Single substitutions in a minibinder against a bacterial PIN domain-containing protein

The target was a bacterial PIN domain-containing protein.

Target sequence: MTHSVLLDTSFFIRLLNDEDPLHQNARDYFRYFLESDINIKTSTISIAEYCVGGALNELPLMNIQVLPFNLDHAKRTGEFAKAIFEEKNISREDLKPRAIIPNDSKLFAQADCDKSIAFFVTSDSRSMKTHKMLSKRIKPSFEIIDINIPYDRQFGILDLK

Starting binder sequence: QANLRATLLRLKLSVKHYGKKQAEEVIKEVLKDIAENLLDELSKKAKMPESIKKGLEKFKKEGKIPSKEFIKELIKYMEKVLD

Predicted structure:
Amino acid sequence: MTHSVLLDTSFFIRLLNDEDPLHQNARDYFRYFLESDINIKTSTISIAEYCVGGALNELPLMNIQVLPFNLDHAKRTGEFAKAIFEEKNISREDLKPRAIIPNDSKLFAQADCDKSIAFFVTSDSRSMKTHKMLSKRIKPSFEIIDINIPYDRQFGILDLK
Amino acid sequence: QANLRATLLRLKLSVKHYGKKQAEEVIKEVLKDIAENLLDELSKKAKMPESIKKGLEKFKKEGKIPSKEFIKELIKYMEKVLD
């Protein structure tokens, strides 16, 4: 049985900047996933977000499976976005015809549709809040890991010399 | 809230360190989540073997970590449920 994690843009920002306060945490998670034979995945949506300020060739794509956004993801995104809007008390009548669907809804839909993804791994507190709102209405198939919690606390691993 | 995929992965990762105190505390937390929050969902997807039912009941009553062999059997059952 294969297990995977989905990394978002906020993870890469921490991983790729050695002066970032969460750089070591992100690096430790990335190494731990590789050493544990956990497949590392990311969305083309997260890559697009990264490329607003960064270069594609900075991403460690040789170790990462890139996930395209497909029709099943689009259907599930609509279901997740609706649930989140309802939790925020945003009625259908208040939505503009071209309402922007949050990227979190798209990323959560991709993670939910992929049977191997156990964790959505992020440093973004807004993603955690959105996941909590969603979970009140639709239980996703994955959990969130906040990398502010170090990997060894997250998984109960004793520090080995 | 406990989640089947995440719970299975946490259990598989922590059992690698079975015998170490911190790993055993994580295993106990995971088993507690299974026994309290996931039994119905697991049972609906696949019939739970009697040995696993009895082992989880014993864990709930005694609070002692089960054998590594029991945890490996539980992992196989959960993998079957999620397959």
């Amino acid at each position: 049985m294969t297990h995977s994690v989905l990394l978002d843009t906020s993870f890469f920002i921490r991983l790729l900047n050695d002066e970032d306060p969460l750089h070591q945490n992100a690096r430790d998670y990335f190494r731990y996933f590789l050493e544990s034979d956990i497949n590392i995945k990311t969305s083309t949506i997260s890559i697009a977000e990264y490329c607003v300020g960064g270069a594609l060739n900075e991403l460690p794509l040789m170790n990462i499976q890139v996930l395209p956004f497909n029709l099943d993801h689009a259907k599930r995104t609509g279901e997740f976005a609706k649930a989140i809007f309802e939790e925020k008390n945003i009625s259908r009548e208040d939505l503009k015809p071209r309402a922007i669907i949050p990227n979190d809804s798209k990323l959560f839909a991709q993670a939910d549709c992929d049977k191997s993804i156990a964790f959505f791994v992020t440093s973004d507190s807004r993603s955690m809040k959105t996941h909590k709102m969603l979970s009140k209405r639709i239980k996703p198939s994955f959990e969130i890991i906040d990398i502010n919690i170090p990997y060894d606390r997250q998984f109960g691993i004793l520090d080995l010399k | 809230q406990a989640n089947l995929r995440a719970t299975l992965l946490r259990l598989k990762l922590s059992v690698k360190h079975y015998g170490k105190k911190q790993a055993e505390e994580v295993i106990k937390e995971v088993l507690k989540d299974i026994a309290e929050n996931l039994l119905d969902e697991l049972s609906k997807k696949a019939k739970m073997p009697e040995s696993i039912k009895k082992g989880l009941e014993k864990f709930k009553k005694e609070g002692k970590i089960p054998s590594k062999e029991f945890i490996k059997e539980l992992i196989k059952y959960m993998e079957k449920v999620l397959d």

All structures and outcomes described here were computed, and none was checked by experiment.

1. The first candidate carried R5L, in the binder's first helix, and its predicted affinity was lower than that of its parent, the starting design. The arginine had hydrogen-bonded to the backbone of target K115 and rested against K115 and A118. Leucine touched target S116, I117 and A118, but its side chain could not donate a hydrogen bond, a likely reason for the decline. Some contacts elsewhere also disappeared, including that of binder N3 with target F142. R5 was retained.

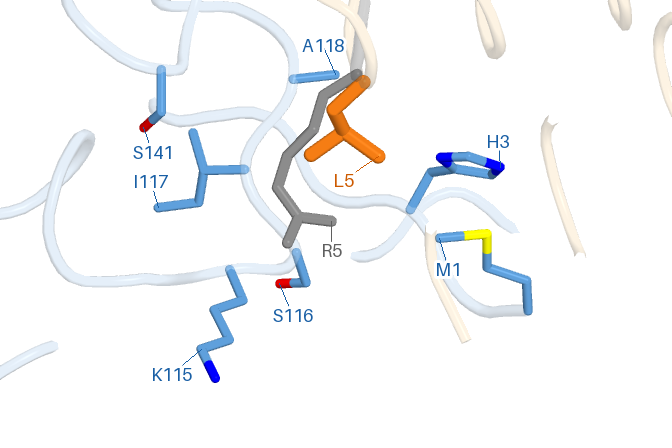
R5L is shown near target K115, S116, I117 and A118, with the old side chain in gray, the new one in orange and target residues in blue. These views use one predicted model apiece and draw its polar contacts as dashes; the description keeps to bonds found in a majority of the models.

2. K12N, farther along the first helix, was computed to be unfavorable. Both lysine and asparagine hydrogen-bonded to target H3, but only lysine also packed against that histidine. The long hydrocarbon stem of lysine probably supplied useful contact that the shorter amide could not, and the parent stayed as it was.

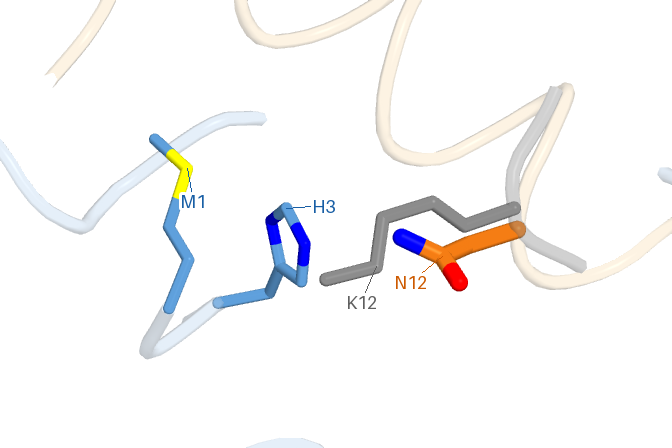
K12N is shown with target M1 and H3.

3. With N3S, in the N-terminal loop, the candidate scored above the parent. Asparagine had hydrogen-bonded to the backbone of target P140 and S141. Serine kept the S141 bond, the packing against S141 and F142, and a bond from its own backbone to target E143, but gave up the P140 bond and the packing on E143. Binder R10 also lost its hydrogen bonds to target Q154. A smaller polar group may have fitted more comfortably here, although the contacts alone did not explain the gain. This candidate became the parent.

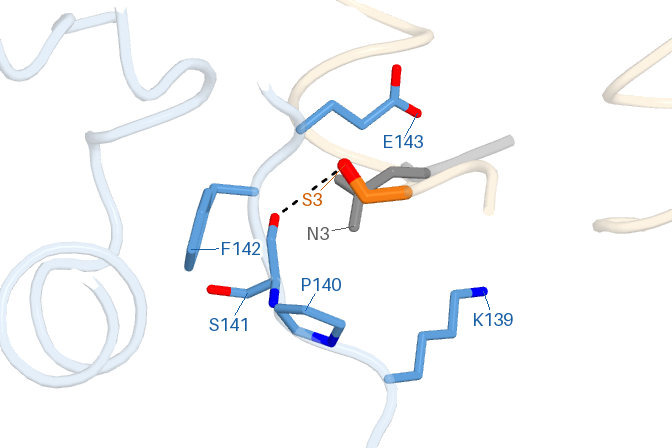
N3S is shown beside the target stretch from K139 to E143.

4. The neighboring substitution A2P was expected to enhance affinity. Alanine and proline each made a hydrogen bond from their backbone to target K139, so the visible differences lay elsewhere: binder R10 regained its bond to the backbone of target Q154, and binder R5 lost one to target S141. Proline restricts backbone motion and may have helped position the loop, but the cause was uncertain. A2P was carried forward with N3S.

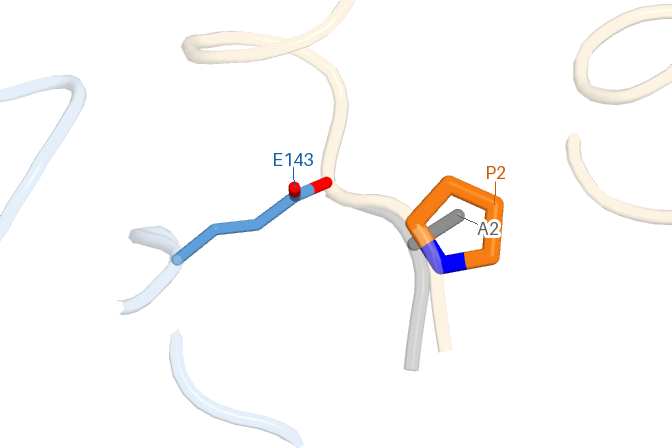
A2P is shown with target E143.

5. At the binder's C-terminus, D83Q left predicted affinity essentially unchanged. Aspartate had only grazed target M1, and glutamine made similarly faint contact with target K115. With so little engagement, removing the negative charge apparently mattered little. The substitution was not kept.

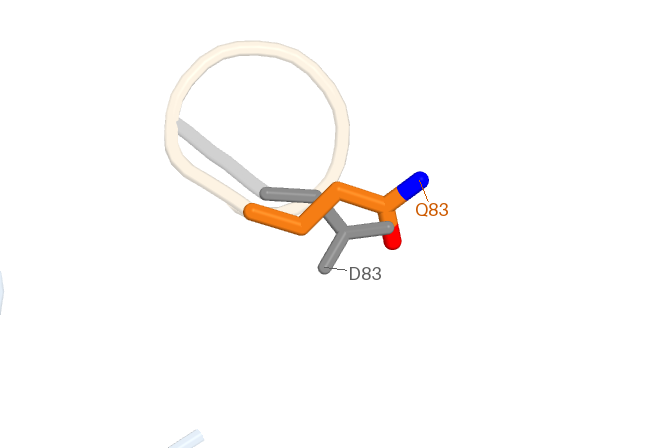
D83Q is shown with no target residue near enough to be drawn.

6. The candidate with A6L, in the first helix, scored far below the parent. Alanine had sat against target F119 and E143, whereas with leucine the complex could not be modelled reliably. There were thus no new contacts to interpret, but a plausible inference was that the site had room for a methyl group and little more. A6 stayed.

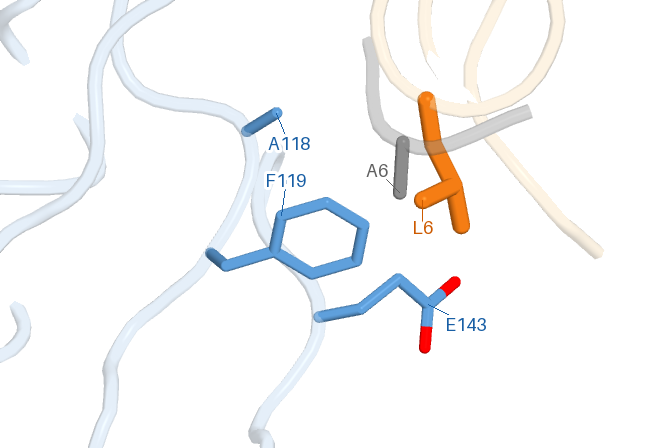
A6L is shown with target A118, F119 and E143.

7. Q22N, in the second helix, was computed to be neutral. Glutamine had lain against target G156 and L158, near the end of the target chain. The shorter asparagine preserved that packing and added hydrogen bonds to the backbone of both residues. Such bonds replace bonds to water, which may be why they brought no net benefit. The parent kept Q22.

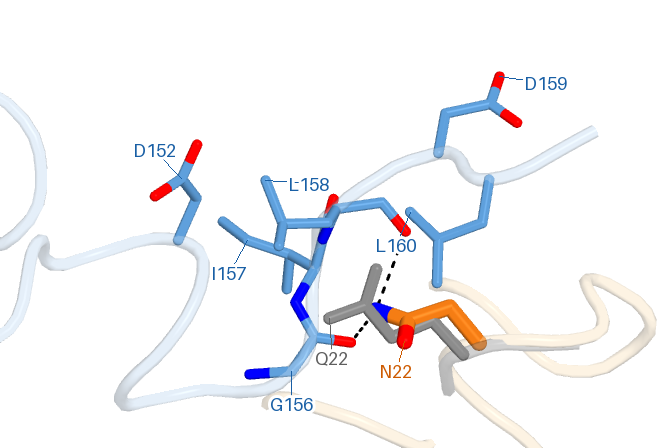
Q22N is shown with target D152 and residues G156 to L160.

8. R5L was tried again, now on the parent containing A2P and N3S, and predicted affinity was much lower. In this parent the arginine hydrogen-bonded to the backbone of target A111, D112, D114, K115 and I117, while lying against K115, A118 and S141. Leucine again offered only packing, against target S116, I117 and A118. A positively charged guanidinium group suits the exposed carbonyls where a helix gives way to a loop, and losing this richer network probably explained the heavier penalty than in the first candidate. The substitution was discarded.

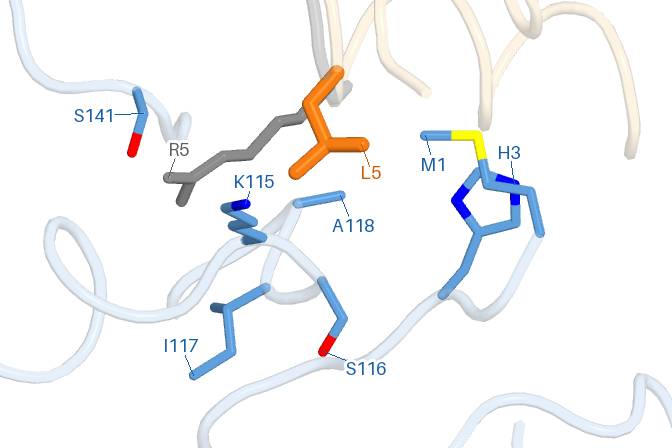
R5L is shown with target K115, S116, I117, A118 and S141.

9. A6V was expected to reduce affinity sharply. As with leucine, no dependable bound arrangement emerged to compare with alanine's fit against target F119 and E143. Valine is smaller than leucine but branches next to the backbone, so the result strengthened the inference that this position had little room to spare. Alanine was again retained.

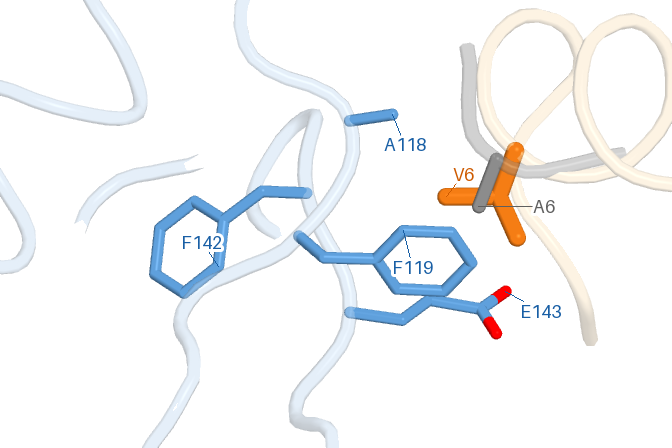
A6V is shown with target A118, F119, F142 and E143.

10. Shortening a first-helix side chain through L8A gave higher predicted affinity. Leucine had packed against target H3, which alanine scarcely reached. Elsewhere, the backbone of binder Q1 gained a hydrogen bond to target K139, and binder Q22 gained one to the backbone of target G156. Binder S3 shifted its packing from target S141 and F142 to E143, while binder K12 lost its bond to target H3. Removing bulk may have let the binder settle differently, and alanine is also well suited to a helix. L8A joined A2P and N3S in the new parent.

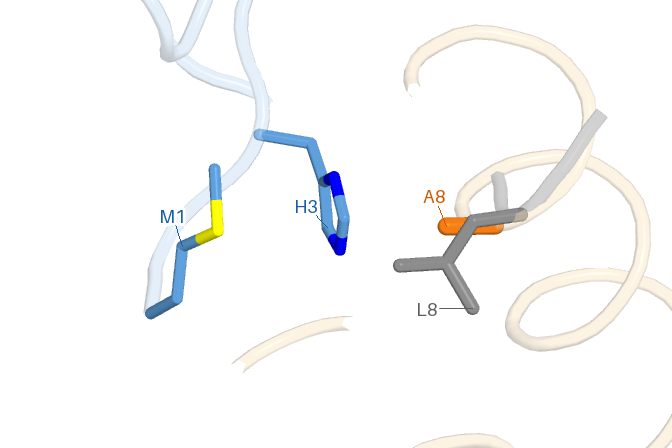
L8A is shown with target M1 and H3.

11. R5T was computed to be strongly unfavorable. Arginine's bonds to the target backbone between A111 and I117 all vanished, and threonine merely touched target A118. Binder Q22 and E79 also lost hydrogen bonds to target G156 and H3, respectively. Since neither a short polar residue nor a hydrophobic one had replaced it successfully, arginine seemed to matter for both its reach and its donor groups. It remained in place.

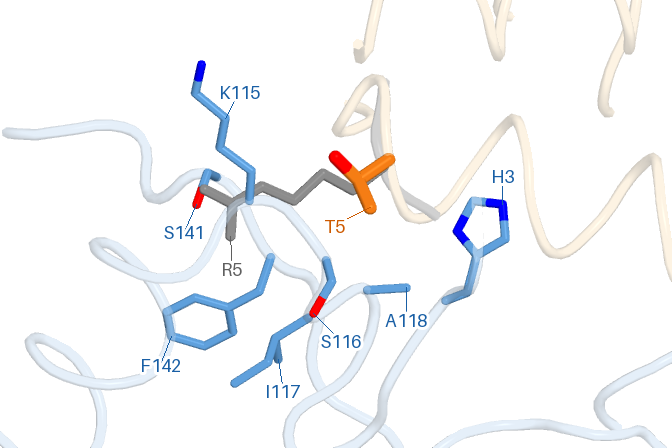
R5T is shown with target K115, I117, A118 and S141.

12. The P2S candidate scored about level with the parent. By this stage proline only brushed target K139 and E143, while serine made a backbone hydrogen bond to K139. Elsewhere, binder Q22 lost a bond to the backbone of target L158. The tie suggested that proline's rigidity was not essential, at least once L8A was present. P2 was kept.

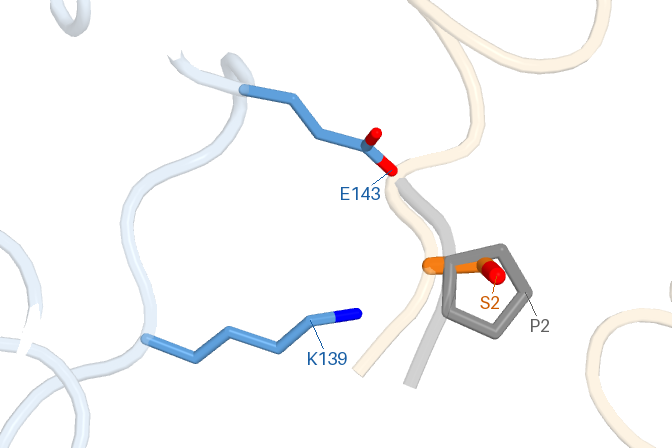
P2S is shown with target K139 and E143.

13. K16V, late in the first helix, made no appreciable difference to predicted affinity. Lysine had made only glancing contact with target S36, and valine had no lasting contact with the target. The position appeared peripheral enough to tolerate a change in both charge and shape. The parent was unchanged.

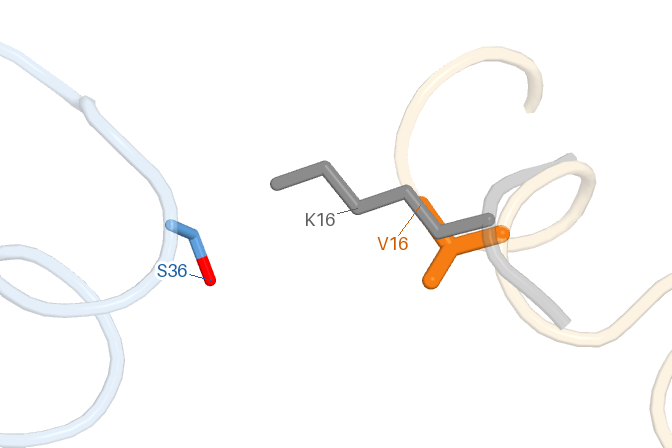
K16V is shown with target S36.

14. In the second helix, V26L was expected neither to enhance nor to reduce affinity. Both side chains rested on target G156, so the larger leucine found no new partner. Nearby, binder Q22 lost its packing against target G156 and I157 and its bond to the L158 backbone, without an evident net cost. V26 was retained.

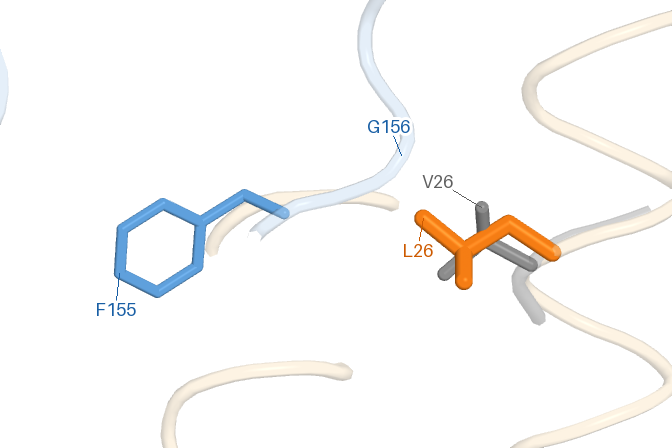
V26L is shown with target F155 and G156.

15. R10P, in the middle of the first helix, scored below the parent. Proline maintained contact with target F119 but lost arginine's hydrogen bond to the backbone of target Q154. That bond had also disappeared in the favorable N3S candidate, so its loss was probably not the whole explanation. Proline lacks the backbone NH that a helix uses for its internal hydrogen bonds, and it may have distorted this central binding element. The substitution was dropped.

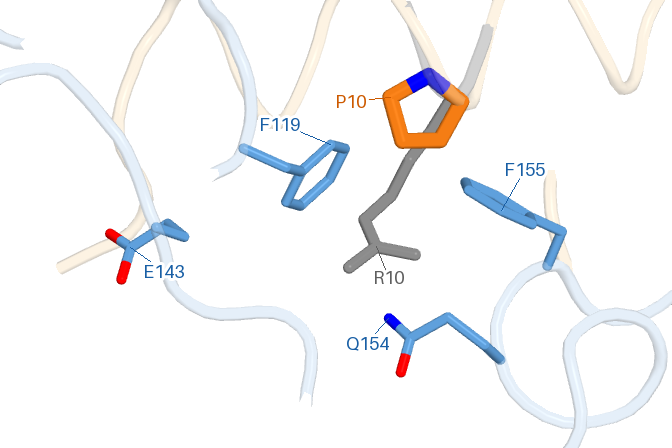
R10P is shown with target F119, E143, Q154 and F155.

The best design overall was the tenth candidate, which combined A2P, N3S and L8A. Its predicted affinity was far higher than that of the starting design, and its interface was modelled with confidence.

Final binder sequence: QPSLRATALRLKLSVKHYGKKQAEEVIKEVLKDIAENLLDELSKKAKMPESIKKGLEKFKKEGKIPSKEFIKELIKYMEKVLD

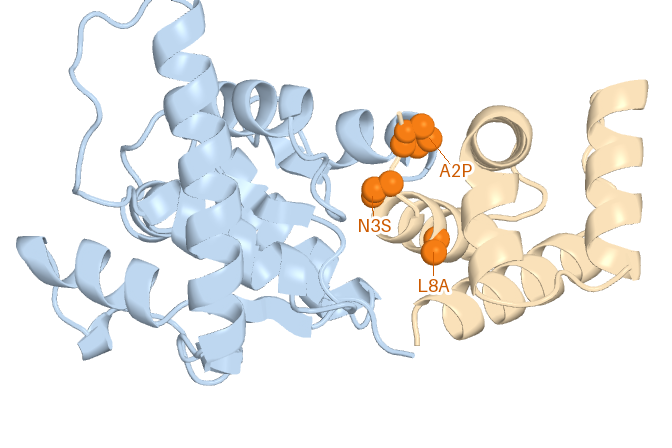
The whole final complex is shown with the target in pale blue, the binder in pale orange and the side chains changed by A2P, N3S and L8A as orange spheres.

Taken together, the predictions favored a binder anchored by its first helix. The clearest preferences were for arginine at position 5, reaching the target backbone between A111 and I117, and for a very small side chain at position 6, against target F119 and E143. Arginine at position 10 and lysine at position 12 were each preferred to the one alternative tried. Binder L9 and L13 covered a largely hydrophobic target surface including Y32, I38, A118, F119 and F155, although neither was varied to test its contribution.

Around this core, the predictions favored a small polar serine at binder position 3, beside target S141 and E143, and alanine over leucine at position 8. Proline or serine served at position 2, and either amide side chain served at position 22, next to the target's C-terminal backbone. The substitutions at positions 16, 26 and 83 made little difference. The changes to avoid were added bulk at position 6, loss of the long hydrogen-bond donor at position 5, shortening of K12 to asparagine, and proline in the middle of the binding helix.